Minibinder design against an AbiEii/AbiGii family nucleotidyl transferase

The target is a nucleotidyl transferase of the AbiEii/AbiGii toxin family, from Hyphomicrobiales.

Target sequence, possibly one domain of the protein: MREFSPSVEERFGYVEMPLLSFPDLYAGKICAALDRQHPRDLFDVKFLLENEGLTPDLVKTFIVYLISHNRTMGELLAPVRKDIAGLYEGEFLQMAREEVRLDALLEVRERLIGEINAALTEDQKKFLISFKSRNPDWNLLGLDGVEKLPAVRWKMQNLNRMPENKHTAALTHLRDILGIQA

Starting binder sequence: SEARKLYERILALMKENGIEPSEVVPEEQRGLIDPKLENPPVDFLGFLLHPIMIVLVFQRGPETSPESLRELRELKEEFDEIFAAHEAAEAAAN

The two are predicted to dock like this:
């Protein structure tokens, strides 16, 4: 139930885009929220977390977004927190249908980051590490055909071309974020 | 080429919506955002459409014009056809 963002539902969820499954819709929204951290995104995520939560299917779809996204996995899983007070005051507060405090939205941001990381299973964490290590173990992901997706192949190609010092640093960073020992 | 024509339309969609290369590709790949790229890699086109969808559909949603959403949908459909043909050709070569 998505009553907090009716204009989004009216324009996006039920309009002419090729039909996205609910996991695709929510996974895309989570990625957008983690990337730009706009008060409007956090408001929409608040609704998701209060109603649907992070289901296993959603988490699997989110992993596909992580390995196909232009941002690194680290940038999405442990994002640098942006100062959103200006956006809240200037854009969000004037348009909100109900009063939502800035501190409540900041709480949602922390809750999303914490819950998305906690929702990753050990196998999913191992998969992400295997992908970053240039040797993806697709059996740990449990989705057919993902290795053939154009964006996934492109991301892997760029990982394979990365200078070793940068690759080692990126892999170490991801292990730290996921809490997986070196 | 079909990939070239699709690429030109993708770049036009980005320009019409004020999408900067920094929003859709990592720093080292910004040179690939180039109107003169004669033979864009098919996988790159798929990679590029993904963040464009995130910006237009999920981040800007209500603010994105119906015309831009329609164009995005058409680009995705045409990309799927080009990709399928590319994969069939790759399979035949192996």
């Amino acid at each position: 139930m998505r009553e907090f963002s009716p204009s989004v539902e009216e324009r996006f969820g039920y309009v002419e885009m090729p039909l996205l499954s609910f996991p695709d819709l929510y996974a895309g929204k989570i990625c957008a929220a983690l990337d730009r951290q706009h008060p409007r995104d956090l408001f929409d995520v608040k609704f998701l977390l209060e109603n649907e939560g992070l289901t296993p299917d959603l988490v699997k779809t989110f992993i596909v977004y992580l390995i196909s996204h232009n941002r690194t996995m680290g940038e999405l899983l442990a994002p640098v927190r942006k100062d959103i007070a200006g956006l809240y005051e200037g854009e969000f507060l004037q348009m909100a249908r109900e009063e939502v405090r800035l501190d409540a939205l900041l709480e949602v941001r922390e809750r999303l980051i914490g819950e998305i990381n906690a929702a990753l299973t050990e196998d999913q964490k191992k998969f992400l590490i295997s992908f970053k290590s240039r040797n993806p173990d697709w059996n740990l992901l449990g989705l057919d055909g993902v290795e053939k997706l154009p964006a996934v192949r492109w991301k892997m190609q760029n990982l394979n071309r990365m200078p070793e010092n940068k690759h080692t640093a990126a892999l170490t960073h991801l292990r730290d974020i996921l809490g997986i020992q070196a | 080429s079909e990939a070239r024509k699709l690429y030109e339309r993708i770049l036009a969609l980005m320009k019409e919506n004020g999408i900067e290369p920094s929003e859709v590709v990592p720093e080292e790949q910004r040179g690939l955002i180039d109107p003169k790229l004669e033979n864009p890699p098919v996988d790159f086109l798929g990679f590029l459409l993904h963040p464009i969808m995130i910006v237009l559909v999920f981040q800007r949603g209500p603010e994105t014009s119906p015309e831009s959403l329609r164009e995005l949908r058409e680009l995705k459909e045409e990309f799927d056809e080009i990709f399928a043909a590319h994969e069939a050709a790759e399979a035949a070569a192996n």

All structures and mutation effects described here were predicted by computation, and none was measured.

Round 1. Leu32Ala/Phe58Trp made the binder far less likely to bind, by the model. Leu32, in its second helix, had rested against target Trp154, and Phe58, in its third, against target Leu25, Gly28 and Lys29. The variant could not be placed reliably. Alanine may have covered too little or tryptophan needed too much room, but the effects were not separated. The starting sequence remained the working design.

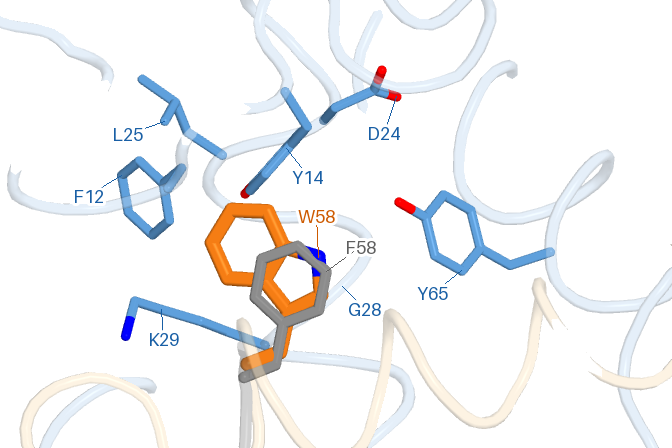
Phe58Trp near target Leu25, Gly28, Lys29 and Tyr65, with the old side chain gray, the new one orange and target residues blue. Each close-up shows one of several predicted models, with close polar atoms joined by dashes; the description keeps to bonds found in a majority of the models.

Round 2. Met53Tyr was computed to be unfavorable and was dropped. Met53, in the binder's third helix, had lain against target Tyr65, and the variant had no dependable bound structure. A rigid ring may have been hard to fit where flexible methionine sat, close to binder Phe58.

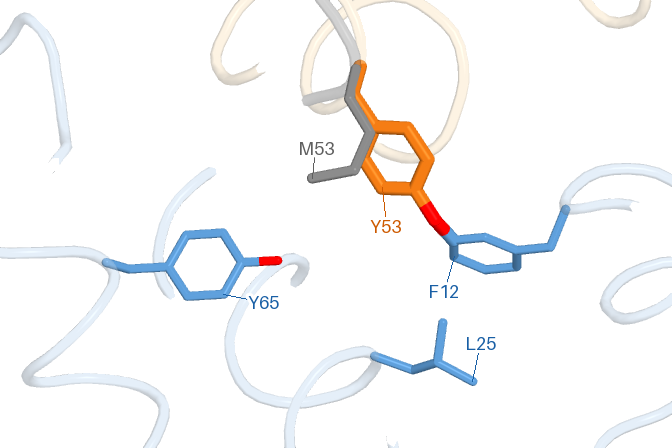
Met53Tyr with target Phe12, Leu25 and Tyr65.

Round 3. Predicted affinity rose sharply with Pro51Leu, which entered the working design. In the binder's third helix, proline had touched Asn70 of a target loop, and leucine reached His69 as well. Binder Pro26, His50 and Phe58 gained contacts with target Asn70, Ala151 and Tyr65, respectively, though binder Glu23 and Ile54 each lost some contact. Better coverage of the loop probably helped, as may removing a proline from a helix.

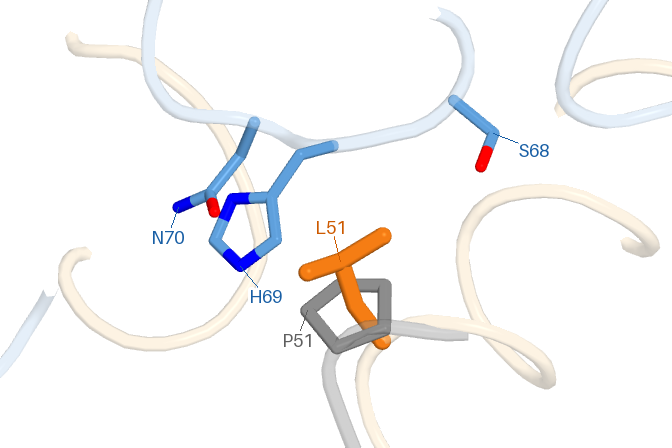
Pro51Leu beside target Ser68, His69 and Asn70.

Round 4. His50Phe was predicted to be very harmful and was rejected. Phenylalanine kept the third-helix histidine's packing against target Tyr65, Ser68 and Ala151 but could not reproduce its hydrogen bond to Ser68. Binder Phe47 also lost touch with target His69, while binder Met53 gained contact with Tyr65. The missing bond may have mattered in this sequence, although the contacts did not establish the cause.

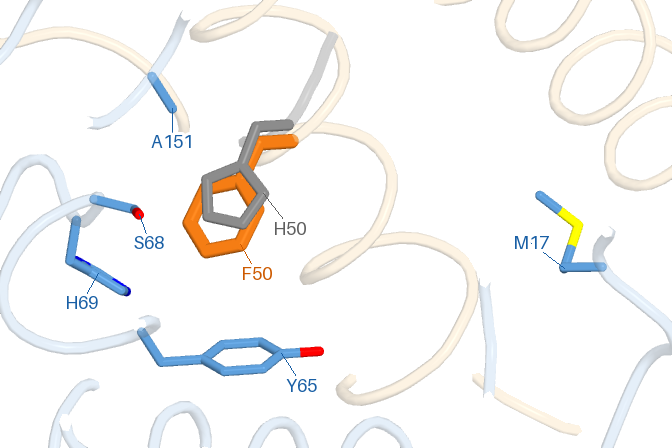
His50Phe among target Tyr65, Ser68, His69 and Ala151.

Round 5. Met53Tyr/Phe58Gly left predicted affinity about the same and was not kept. Binder Tyr53 only grazed target Asp24, Leu25 and Tyr65. Gly58 retained a backbone hydrogen bond with target Lys29 but gave up the ring's packing on Leu25, Gly28 and Tyr65. Removing that ring may have made room for the tyrosine, though the working design had also changed since round 2.

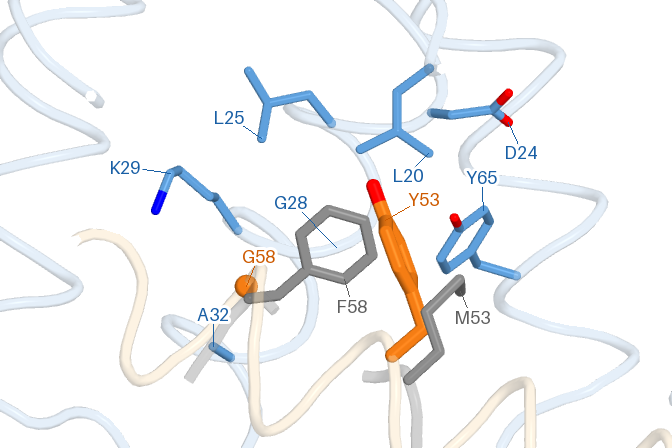
Met53Tyr/Phe58Gly near target Asp24, Leu25, Gly28, Lys29 and Tyr65.

Round 6. Pro41Gln was computed to be strongly unfavorable and was discarded. The proline, in a binder loop, had packed against target Trp154, and with glutamine the model found no trustworthy arrangement. Proline probably supplied both a nonpolar surface and a stiff backbone, which a flexible, polar residue would not.

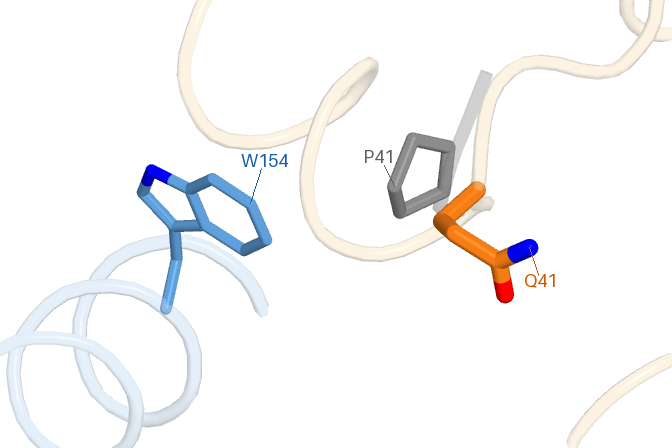
Pro41Gln by target Trp154, with the variant laid onto the earlier design's pose.

Round 7. Asp43Val/Leu51Asn made binding more likely, by the model, and both mutations joined the working design. In the binder's third helix, valine kept aspartate's packing on target Pro150, Arg153 and Trp154, while giving up a salt bridge to Arg153 and a hydrogen bond to Gln157. Binder Asn51 stayed against target His69 and Asn70 and added hydrogen bonds to the backbone of Ser68 and Asn70. Binder Ser22 and Glu23 also gained backbone hydrogen bonds with that target loop. Valine plausibly suited the largely nonpolar patch and asparagine the exposed backbone, but neither could be credited alone.

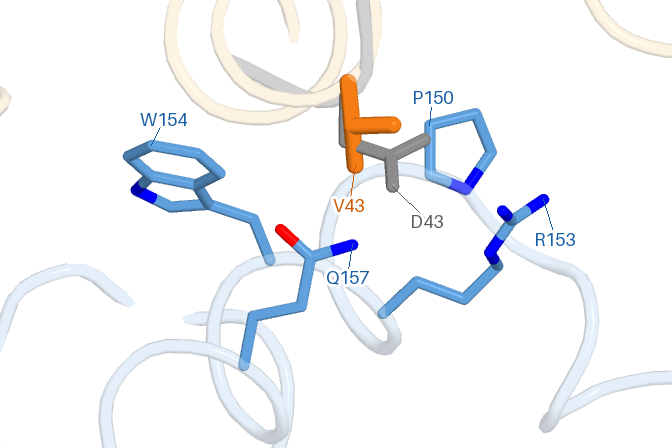
Asp43Val with target Pro150, Arg153, Trp154 and Gln157.

Round 8. Arg73Trp made no real difference to predicted affinity and was left out. The arginine, in the binder's fourth helix, had no lasting contact with the target, whereas tryptophan lay against target Met17 and Pro18. Binder Leu69 reached target Glu16, but binder Phe58 lost its contacts with target Lys29. Gains at the edge may have been offset or simply worth little.

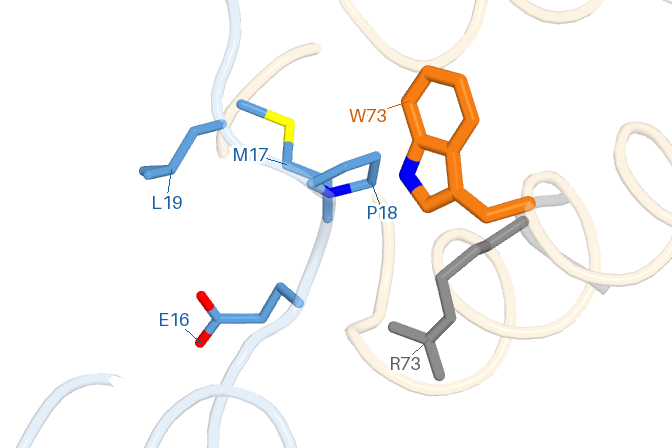
Arg73Trp beside target Glu16, Met17, Pro18 and Leu19.

Round 9. With Asn51Asp, predicted affinity fell steeply, so asparagine stayed. Its hydrogen bonds to the backbone of target Ser68 and Asn70 had no counterpart to inspect, because the variant's placement was uncertain. Aspartate has nearly the same shape, but is charged and cannot donate a side-chain hydrogen bond. Since leucine had served here too, burying a charge was the likelier problem.

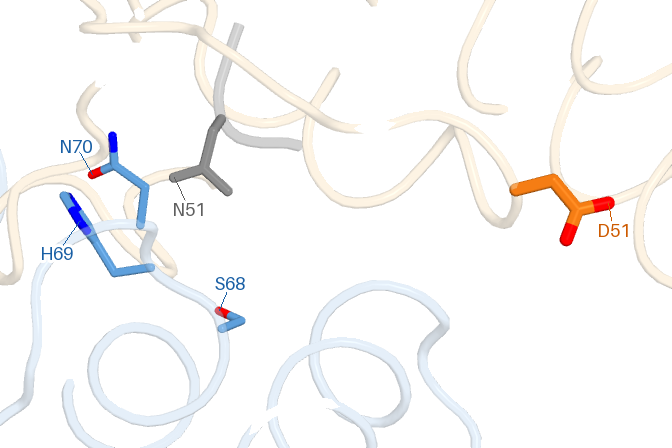
Asn51Asp near target Ser68, His69 and Asn70, with the variant laid onto the earlier design's pose.

Round 10. Phe58Leu was predicted to be harmless but offered no gain, and was not adopted. Leucine held on to target Leu25, Gly28 and Tyr65, losing the packing on Leu20 and Lys29 and the backbone hydrogen bond with Lys29. Together with round 5, this suggested that the binder did not depend on an aromatic ring at 58.

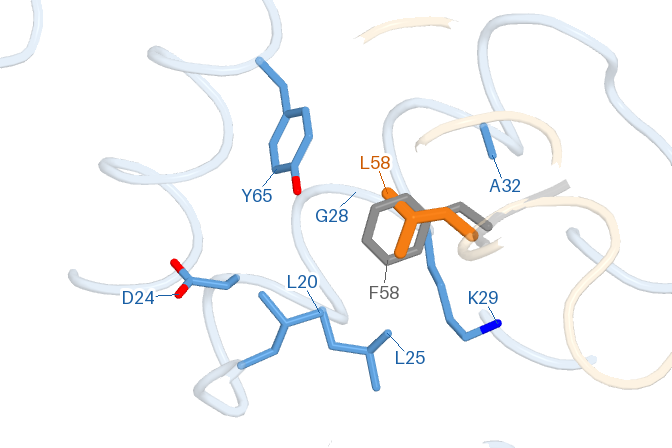
Phe58Leu among target Leu20, Leu25, Gly28, Lys29 and Tyr65.

Round 11. Gln59Glu/Phe83Leu was computed to be neutral, and the working design stood. Glu59, in the binder's third helix, kept glutamine's packing on target Ala32 and Arg36 and its backbone hydrogen bond with Arg36, but brought a like charge near target Asp35. Leu83, in the fourth helix, touched target Pro150 as phenylalanine had. Binder Phe58 slipped away from target Lys29. The preserved packing probably explained the tolerance.

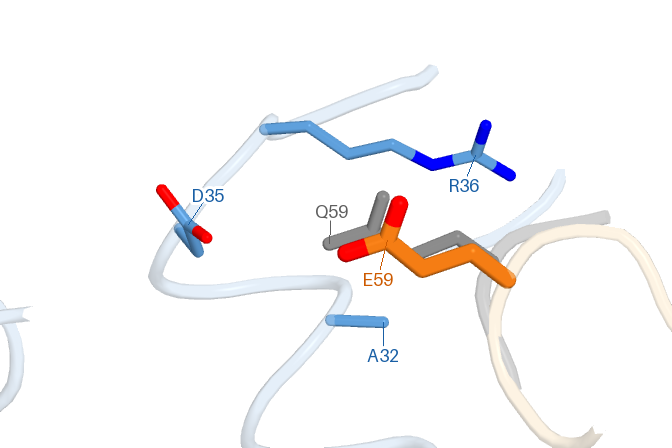
Gln59Glu with target Ala32, Asp35 and Arg36.

Round 12. The binder became less likely to bind, by the model, with Val25Asn, which was set aside. Either residue at this binder loop position only brushed target Asn70. Farther away, binder Gln29 and Leu32 lost their packing on target Trp154, and binder Phe47 on target Lys155. Valine may therefore have acted indirectly, by holding the loop and the following helix in place.

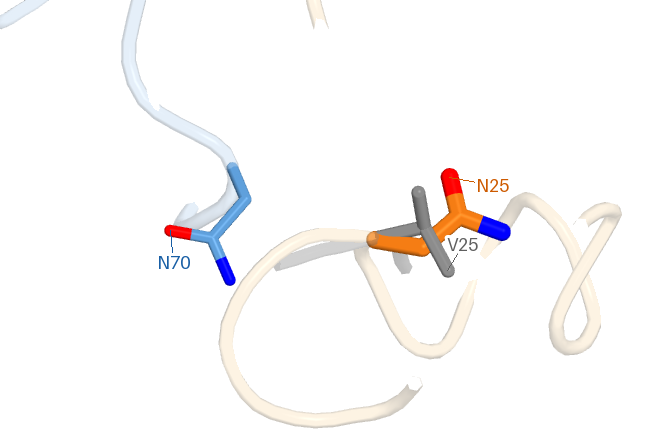
Val25Asn beside target Asn70.

Round 13. Gln29Phe/Phe58Leu lowered predicted affinity and was not carried forward. Gln29, in the binder's second helix, had hydrogen-bonded to target Trp154 and Asn158. Phenylalanine lay against these and target Arg161 but could not form such bonds. Binder Leu58 behaved as in round 10, where it was neutral alone, which pointed to position 29. Broader packing, even with new backbone bonds from binder Ser22 and Val25 to target Asn70, apparently did not replace the amide.

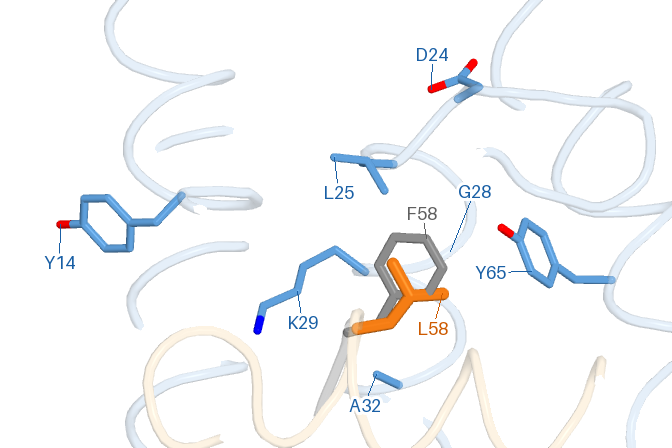
Phe58Leu near target Leu25, Gly28, Lys29 and Tyr65.

Round 14. His50Gln/Gln59Arg was predicted to be harmful and was rejected. Binder Gln50 preserved the hydrogen bond to target Ser68 and contact with Ala151, but no longer packed on Tyr65 or Ser68. Binder Arg59 formed a salt bridge with target Asp35, while leaving Ala32 and approaching the like-charged Arg71. Binder Phe47 and Asn51 also lost some packing. Reduced packing or repulsion could have outweighed the salt bridge, and either mutation might have been responsible.

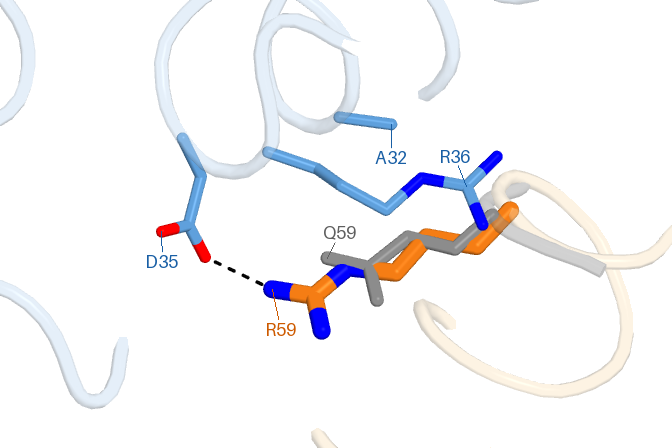
Gln59Arg with target Ala32, Asp35 and Arg36.

Round 15. Predicted affinity fell with Phe47Met, so phenylalanine was retained. From the binder's third helix, the ring had spanned target His69 and Asn70 on one side and Ala151, Trp154 and Lys155 on the other. Methionine reached only Ala151 and Trp154. Binder Asn51 also lost its bond to the target Ser68 backbone and its contact with His69. The broad ring seemed necessary to bridge these regions.

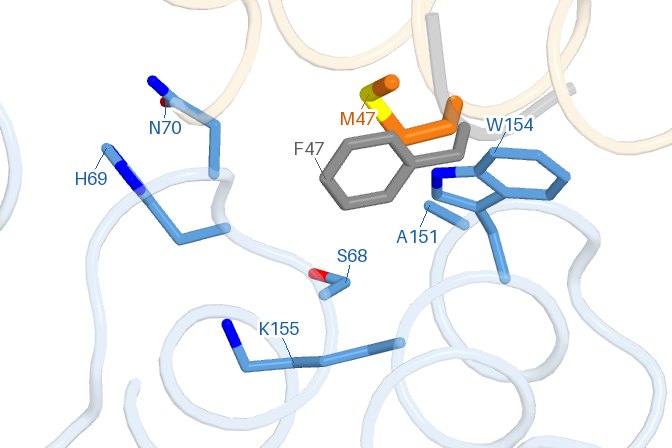
Phe47Met among target His69, Asn70, Ala151, Trp154 and Lys155.

Round 16. Gln59Glu alone had no appreciable computed effect and was not kept. As in round 11, glutamate maintained the contacts with target Ala32 and Arg36 while sitting near Asp35, and binder Phe58 disengaged from target Lys29. Attraction to Arg36 may have balanced repulsion from Asp35. The matching results implied that Phe83Leu was also roughly neutral.

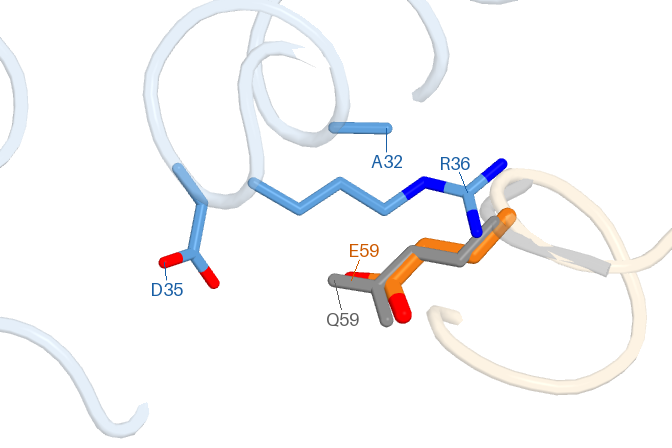
Gln59Glu next to target Ala32, Asp35 and Arg36.

Round 17. Glu28Ser/His50Phe was about as likely to bind as the working design, by the model, and did not replace it. In the binder's second helix, serine gave up glutamate's faint contact with target Lys166. Binder Phe50 again packed on target Tyr65, Ser68 and Ala151 without the Ser68 hydrogen bond, so that bond was not always required. Ser28, or the Val43 and Asn51 acquired since round 4, may have compensated, but the contacts left this unresolved.

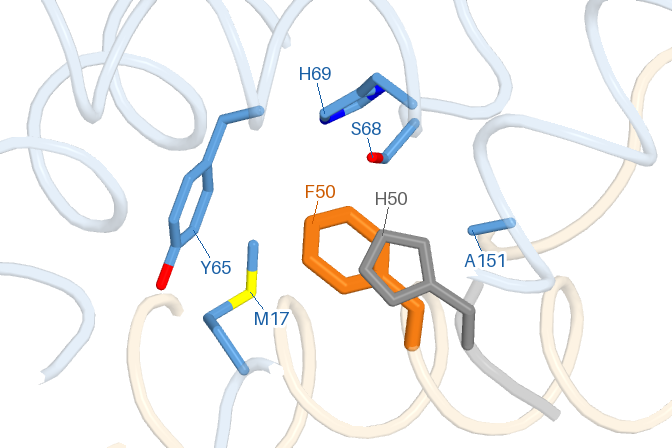
His50Phe with target Tyr65, Ser68, His69 and Ala151.

Round 18. Phe44Asn/Gly46Met was computed to be highly unfavorable and was dropped. In the binder's third helix, Phe44 had leaned on target Trp154, and Gly46 had just skimmed target Pro150 and Ala151. No reliable complex emerged. Asparagine may have removed needed nonpolar contact, or methionine may have crowded a close approach, and the pair could not distinguish these.

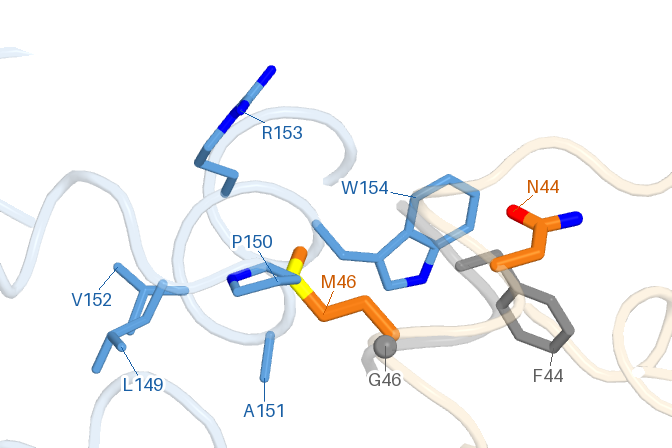
Phe44Asn/Gly46Met near target Pro150, Ala151 and Trp154, with the variant laid onto the earlier design's pose.

The best design was the one from round 7, which differed from the start by Asp43Val/Pro51Asn. Its interface was modelled with confidence, and it was predicted to be far more likely to bind than the starting binder.

Final binder sequence: SEARKLYERILALMKENGIEPSEVVPEEQRGLIDPKLENPPVVFLGFLLHNIMIVLVFQRGPETSPESLRELRELKEEFDEIFAAHEAAEAAAN

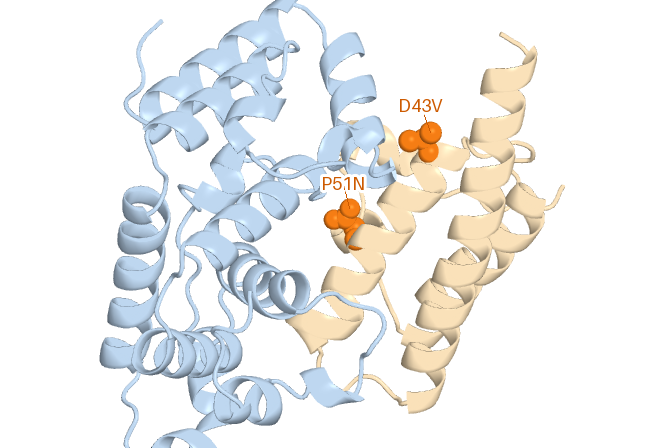
The final complex, with the target pale blue, the binder pale orange and side chains that differ from the start as orange spheres.

The predictions favored a binder that covered target Trp154 and engaged the Ser68 to Arg71 loop. Around Trp154, they favored proline at binder position 41, a hydrogen-bonding amide at 29, and an aromatic ring at 47 that also reached the loop. Nonpolar Leu32, Val43 and Phe44 completed that patch, although each was changed only in a pair. At the loop, they favored an uncharged residue at binder 51: leucine over proline, and asparagine, in combination with Val43, over both. Histidine was the safest choice at binder 50, and valine at 25 appeared to support the interface indirectly.

The model was more permissive at binder 58 and 83, where leucine sufficed, at 59, which accepted glutamate, and at 73, where added contact brought no gain. It argued against a negative charge at 51, polar replacements at 25 or 41, a thinner side chain at 47, a nonpolar ring at 29, and tyrosine at 53 while Phe58 remained. Extra contacts or a new salt bridge were not enough to raise predicted affinity, and the better designs kept their hold on both Trp154 and the loop.